# A minibinder against 5-formyltetrahydrofolate cyclo-ligase

The surface this binder covers combines short helices with arginine-rich loops, mixing positive charge with exposed hydrophobic side chains. It belongs to a gammaproteobacterial 5-formyltetrahydrofolate cyclo-ligase. None of these binders has been made or assayed; all structures and binding effects are computed.

Target: MRLFRCARRVAFYIANDGEMDLSALLCRALRYGKRCYLPVLRQNRLAFAPYRSGDRLSPNRFGIPEPVLPKNGWSQAARLDLILIPLVAFDARGNRLGMGAGFYDRTLGFLNLRRYWRRPRLIGVAYDFQRVAEITPAPWDVPLDAVVTEASVYRA

Starting binder: MSARERVLERFRELDDPSRSQEELERLAEEFVERLEALIESGELDEDEARQLLLELFLENEDSDFAWYLVEKFVYYIKR

Here is the predicted structure of the unmutated complex.
Amino acid sequence: MRLFRCARRVAFYIANDGEMDLSALLCRALRYGKRCYLPVLRQNRLAFAPYRSGDRLSPNRFGIPEPVLPKNGWSQAARLDLILIPLVAFDARGNRLGMGAGFYDRTLGFLNLRRYWRRPRLIGVAYDFQRVAEITPAPWDVPLDAVVTEASVYRA
Amino acid sequence: MSARERVLERFRELDDPSRSQEELERLAEEFVERLEALIESGELDEDEARQLLLELFLENEDSDFAWYLVEKFVYYIKR
Repeated sequence: MRLFRCARRVAFYIANDGEMDLSALLCRALRYGKRCYLPVLRQNRLAFAPYRSGDRLSPNRFGIPEPVLPKNGWSQAARLDLILIPLVAFDARGNRLGMGAGFYDRTLGFLNLRRYWRRPRLIGVAYDFQRVAEITPAPWDVPLDAVVTEASVYRA
Repeated sequence: MSARERVLERFRELDDPSRSQEELERLAEEFVERLEALIESGELDEDEARQLLLELFLENEDSDFAWYLVEKFVYYIKR
């Protein structure tokens, strides 16, 4: 996918509860020299910590592994080129259903302020069976730009 | 002083990391109410307010106040 190939600063996630596992893709991205990030909790939202092969991970208060890195090394979502978003279900319009307590939605809400600026791009990686006919979003939710499955690319 | 300059000055006055989270959130709600009034009066259009808050957010990466402002303002424009 050209969008992924051209992105320099990319956030991944550690898969949980039915989310597609990105570990092989993350490993490949690191070999290609991309700057890779993983989400870290900051109160009720996410920041993104740099991740390099072999970096130590420690579970957060929800049991999700996070990089062990001082907060001054963290980056905001706004500074990234691409964020790979975890999902359990999606529709063809780019709406998604996740397992979290809305951390991604709260973190990405600033994108509702943008009129002309298109970064970061939001892409879900999922199995095609995770597609549903329709998800009703809250008005403040930000849809994915695309979902990539083993069968297709669904663009919003 | 323009509405934009007044908003920027007020942000700098309120953006104080020594304040509690509860105080920052309350101040952010009051700040957004003021922005709403400026938009309704025509002193600031919604696109100008969006751009101004986005600039403040991006320039103040560690500011919890900036985060609360964005959350409260997005709720306002999306309700």

Each candidate carries substitutions in the template, the best binder so far, and is compared with it.

## The connecting loop and helices 3 and 4

Q: What follows from E to H at position 61 and K to Y at position 78?

A: Binder E61, in the loop between helices 3 and 4, forms a salt bridge with target R79. K78, on helix 4, hydrogen-bonds to target N112 and lies against P139 and W140. The pair is predicted to impair binding. No reliable pose emerges, and losing either polar contact could be responsible.

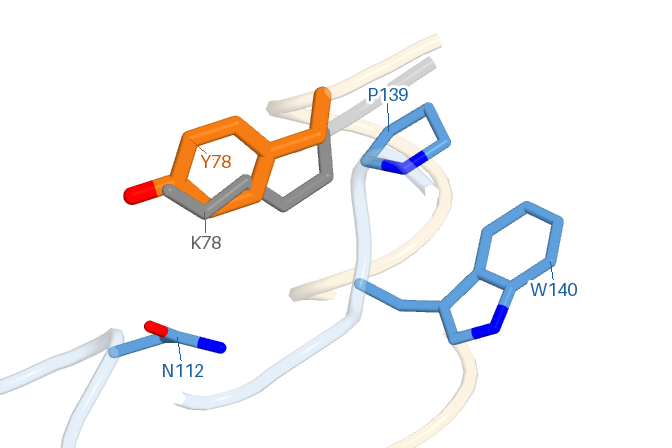
K to Y at position 78 near target N112, P139 and W140, with the old side chain gray, the new one orange and target residues blue. Only one of the repeated predictions is pictured each time, with dashes for its possible hydrogen bonds; the text counts only contacts that most of the models share.

Q: How does W to D at position 67 fare with V to W at position 70?

A: On helix 4, binder W67 rests on target R45 and T107, and V70 on F110 and L113. Binding is predicted to be severely impaired. The binder has no dependable placement, perhaps because one substitution removes a broad ring while the other crowds its neighbours.

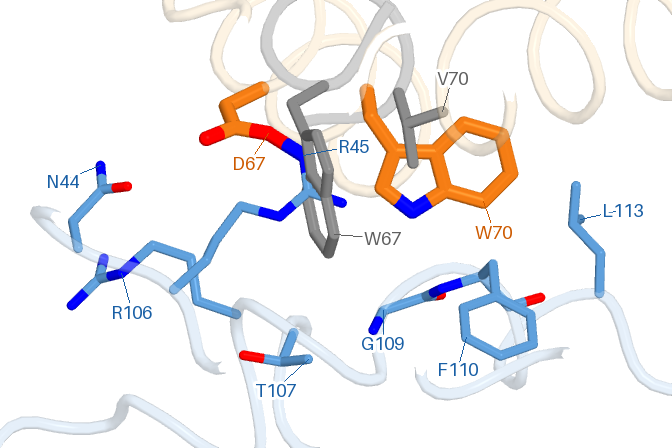
W to D at position 67 and V to W at position 70, with target R45, T107, F110 and L113.

Q: What about F to Y at position 57?

A: Binder F57, on helix 3, sits against target Q76 and F110. The substitution is predicted to improve binding and enters the template. Y57 keeps both contacts and adds a hydrogen bond to Q76 through its own backbone. A ring with a polar tip may suit this partly polar patch, though the contacts show no role for the hydroxyl yet.

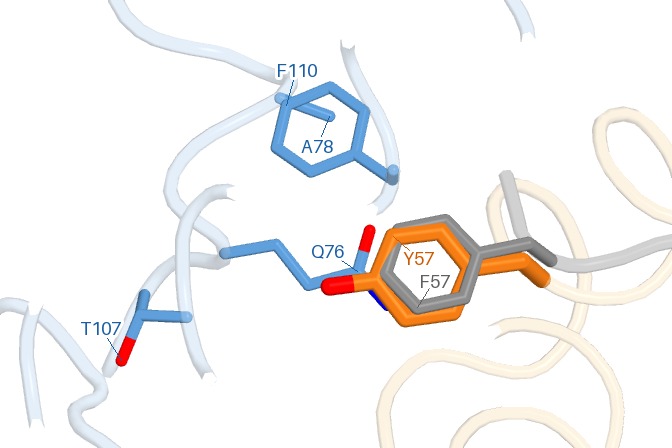
F to Y at position 57, beside target Q76 and F110.

Q: What happens with E to Y at position 61 and Y to V at position 75?

A: Binder E61 pairs with target R79, and Y75, on helix 4, touches W140. Predicted binding is essentially unchanged, so the template stays. Y61 reaches target R45, L46, W74 and Q76, while V75 meets P139 and W140. These contacts may offset the lost salt bridge.

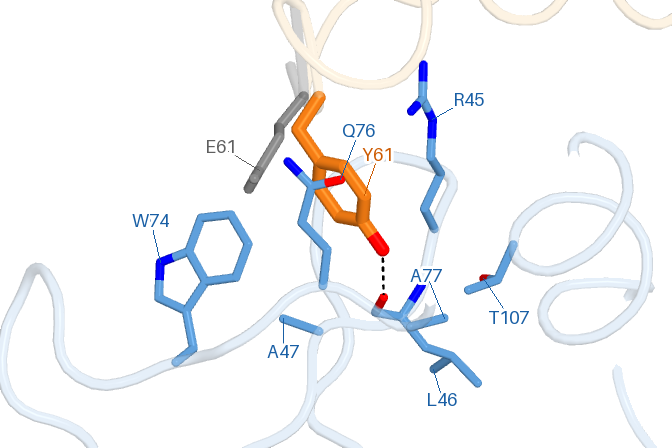
E to Y at position 61 near target R45, L46, W74 and Q76, with the old binder superimposed on the new pose.

Q: And Q to Y at position 21, Y to D at position 68 and K to N at position 78?

A: Binder Q21, on helix 2, contacts target Q43; Y68, on helix 4, grazes N44; and K78 hydrogen-bonds to N112. Together the three are predicted to impair binding. Y21 keeps its contact, D68 gains a salt bridge to target R45, and N78 retains the hydrogen bond. Reduced packing on target N112 and R106 may outweigh the gain.

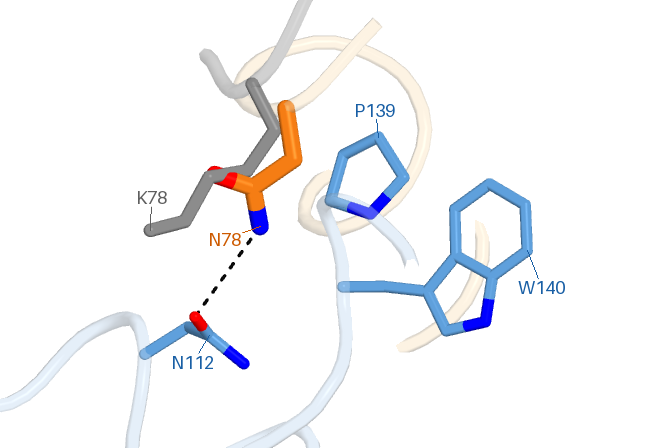
K to N at position 78, with target N112, P139 and W140.

Q: What comes of Y to M at position 57 and V to A at position 74?

A: Binder Y57 lies on target Q76 and F110, while V74, on helix 4, covers N112, L113 and W140. This candidate is predicted to impair binding. M57 keeps the backbone hydrogen bond but packs only against F110, and A74 reaches only L113. Thinner coverage at either site is a plausible cause.

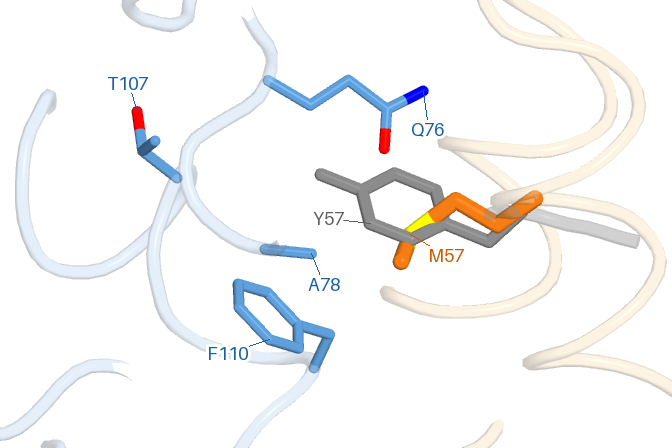
Y to M at position 57, near target Q76 and F110.

## Around the target's L113 and R79

Q: What does V to Y at position 70 do?

A: Binder V70 nestles against target F110 and L113. The substitution is predicted to impair binding sharply. No convincing pose is found, suggesting that this template cannot accommodate the larger ring.

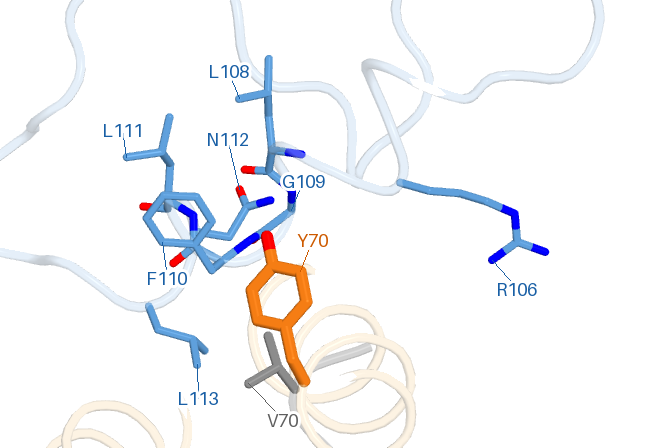
V to Y at position 70, overlaid on the template's pose near target G109, F110, N112 and L113.

Q: How about R to Y at position 50 with W to Y at position 67?

A: Binder R50, on helix 3, hydrogen-bonds to the backbone of target N112, close to the like-charged R115. W67 packs against target N44, R45 and R106 and bonds to the R106 backbone. The prediction is impaired binding. The pose becomes uncertain, possibly because tyrosine cannot reproduce one or both backbone contacts.

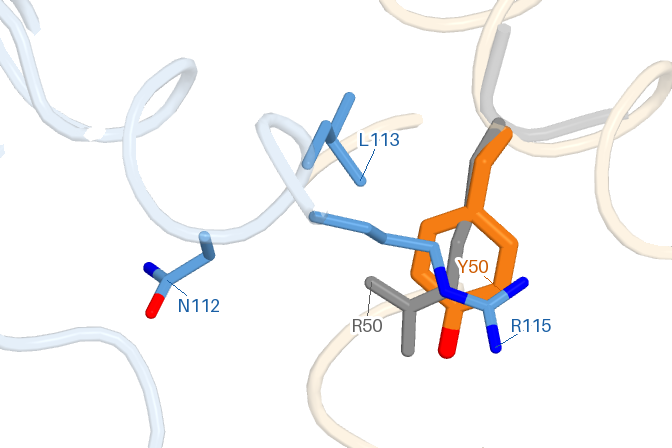
R to Y at position 50, with target N112, L113 and R115.

Q: What results from F to D at position 73 and K to E at position 78?

A: Binder F73, on helix 4, covers target L113, and K78 engages N112 and P139. These substitutions are predicted to impair binding greatly. No trustworthy pose remains. Aspartate is a poor partner for leucine, and glutamate cannot donate lysine's hydrogen bond, so either may contribute.

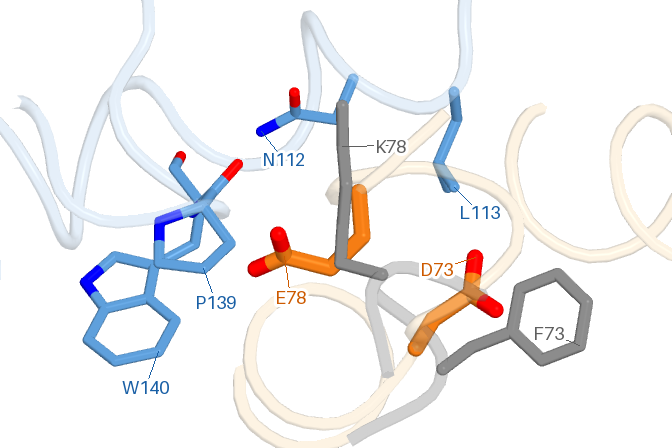
F to D at position 73 and K to E at position 78, overlaid on the template's pose near target N112, L113 and P139.

Q: Where do L to Q at position 58 and E to T at position 61 lead?

A: Binder L58, on helix 3, only brushes target Q76, A78, R79 and R114, while E61 pairs with R79. Binding is predicted to be impaired. Q58 stays marginal, and T61 touches only Q76. The salt bridge may be missed because, unlike with Y61, nothing replaces it.

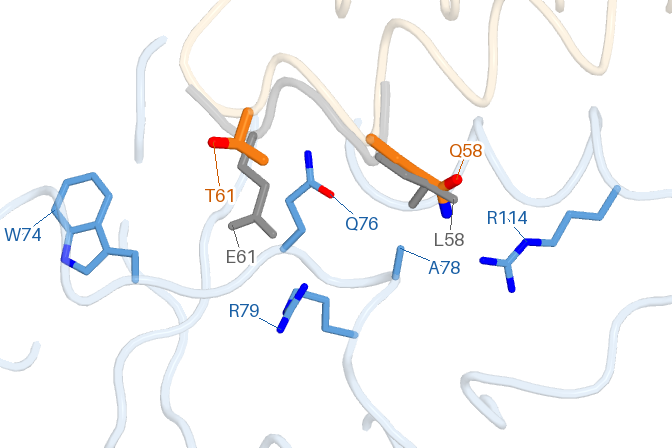
L to Q at position 58 and E to T at position 61, near target Q76, R79 and R114.

## The target's R106 and R114, and the periphery

Q: What is the effect of E to R at position 71?

A: Binder E71, on helix 4, forms a salt bridge with target R106. The reversal is predicted to impair binding heavily. The binder finds no settled pose, probably because attraction becomes repulsion in this arrangement.

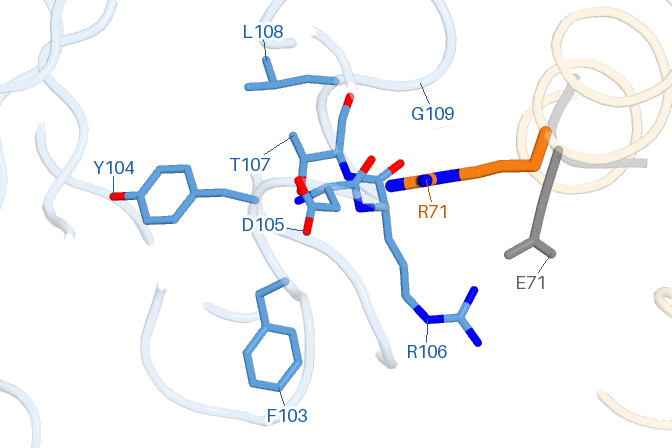
E to R at position 71, overlaid on the template's pose near target D105, R106 and T107.

Q: What if L to E at position 54 accompanies E to R at position 71?

A: Binder L54, on helix 3, leans on target R114, and E71 pairs with R106. This combination is predicted to improve binding greatly and becomes the template. E54 forms a salt bridge with R114 and touches target F110, while R71 lies against W140. Only E54 distinguishes this candidate from the previous one, so it accounts for the turnaround, perhaps by anchoring a pose that gives R71 an aromatic partner.

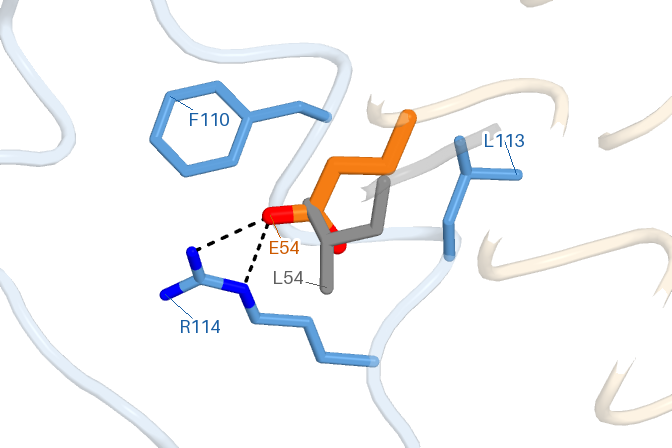
L to E at position 54, with target F110, L113 and R114.

Q: What about Q to K at position 21?

A: Binder Q21 now has no lasting contact with the target. The substitution is predicted to leave binding much as it was, and is not kept. K21 also makes no consistent contact, which likely explains the indifference.

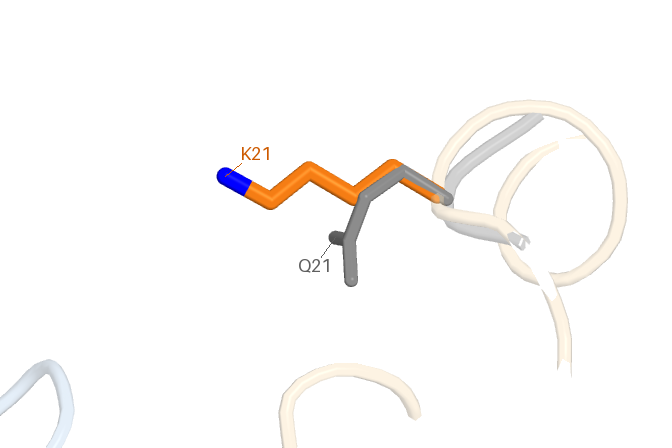
Q to K at position 21, with no target residue near enough to draw.

## Helix 4 and the loop before it

Q: How do A to I at position 66, V to Y at position 70 and K to I at position 72 fare?

A: On helix 4, binder A66 skims target R45, V70 touches L113, and K72 has no stable target contact. The trio is predicted to improve binding and is carried forward. Y70 packs against target G109, N112, L113 and W140, hydrogen-bonding to N112 and the backbones of G109 and W140. The isoleucines add no contacts, so Y70 is the likeliest contributor, though it is not isolated here. E54 and R71, or the isoleucines, may allow a fit that the earlier template did not.

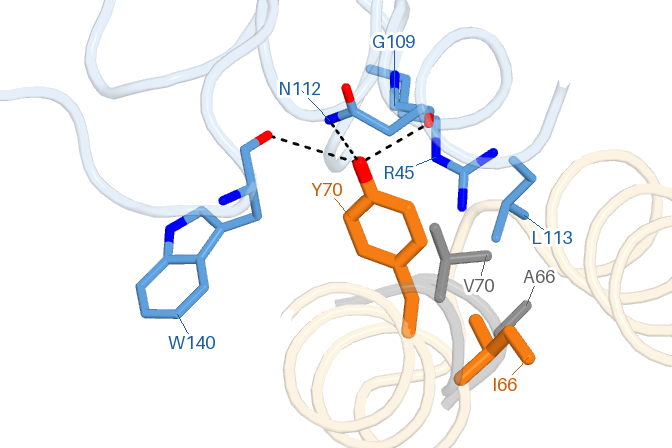
V to Y at position 70 and A to I at position 66, with target R45, G109, N112, L113 and W140.

Q: What follows from D to E at position 62 and K to M at position 78?

A: Binder D62, in the loop, touches target Q43, and K78 hydrogen-bonds to N112 and the P139 backbone. The candidate is predicted to impair binding. E62 gains a salt bridge to target R42, but M78 loses both hydrogen bonds, and binder V74 leaves N112 and W140. Those losses probably dominate.

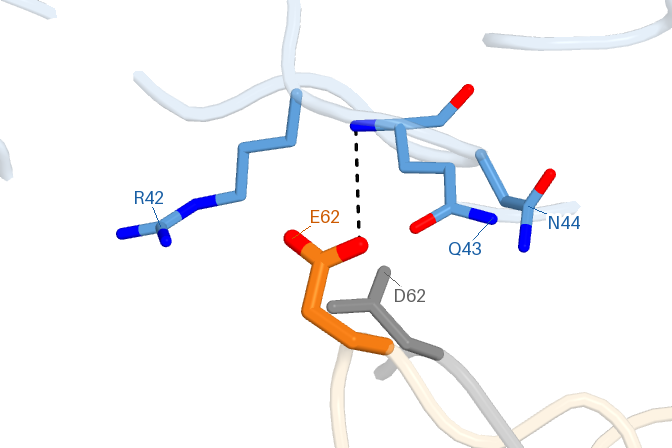
D to E at position 62, beside target R42, Q43 and N44.

Q: And Y to W at position 75?

A: Binder Y75 rests on target P139. No appreciable change in binding is predicted, and the template stands. W75 makes the same contact, so the larger ring apparently adds little.

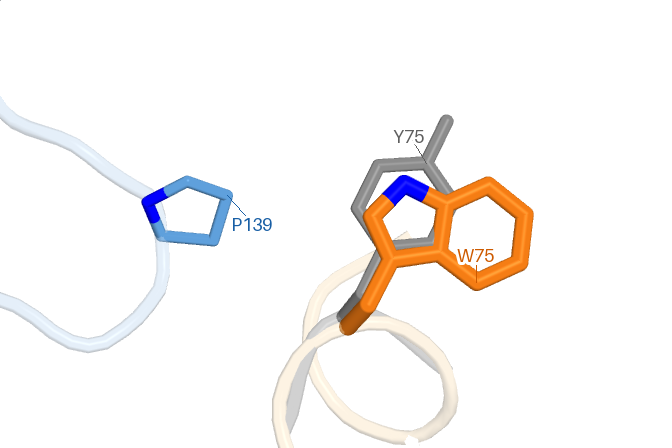
Y to W at position 75, next to target P139.

Q: What happens with R to W at position 50, Y to Q at position 70 and F to E at position 73?

A: Binder R50 hydrogen-bonds to the backbone of target L113, while Y70 and F73 both pack against that leucine. The set is predicted to impair binding drastically. No credible pose survives, plausibly because three contacts around L113 are disturbed at once.

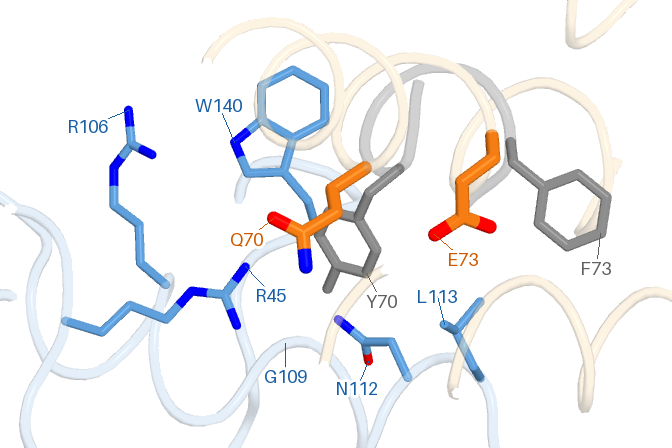
Y to Q at position 70 and F to E at position 73, overlaid on the template's pose near target G109, N112, L113 and W140.

## The whole interface

The best design carries E54, Y57, I66, Y70, R71 and I72. It has a confidently modelled interface and is predicted to bind far better than the starting binder.

Final binder: MSARERVLERFRELDDPSRSQEELERLAEEFVERLEALIESGELDEDEARQLLEELYLENEDSDFIWYLYRIFVYYIKR

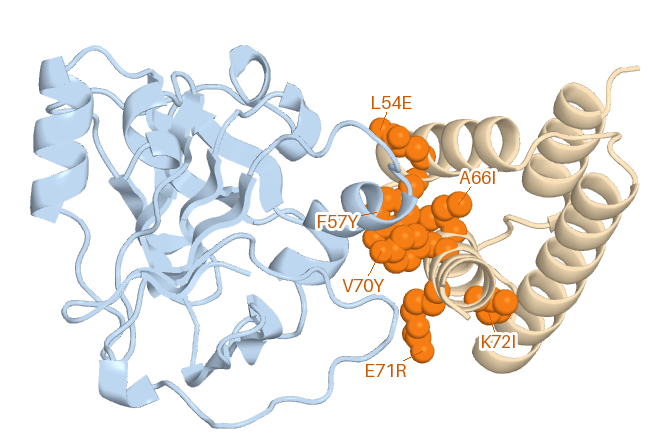
The final complex, with the target pale blue, the binder pale orange and side chains that differ from the start as orange spheres.

Q: What does this target want from a binder?

A: On helix 3, the predictions favor acids at binder positions 46, 47 and 54, facing target R115 and R114, with R50 bonding to the target backbone and Y57 against target F110. On helix 4, they favor W67 against target R106, and Y70, F73 and V74 covering target N112, L113 and W140. Binder K78 supplies hydrogen bonds, and every candidate replacing it fares worse, although always alongside other substitutions. Binder positions 21 and 75 appear more tolerant.

The predictions argue against acids at position 73, trimming the side chains at 57, 67 and 74, and dropping the salt bridge at 61 without compensation. They also warn against taking Y70 or R71 out of context: each is disfavored alone in an earlier template, and favored only in combination with E54 and the other retained substitutions.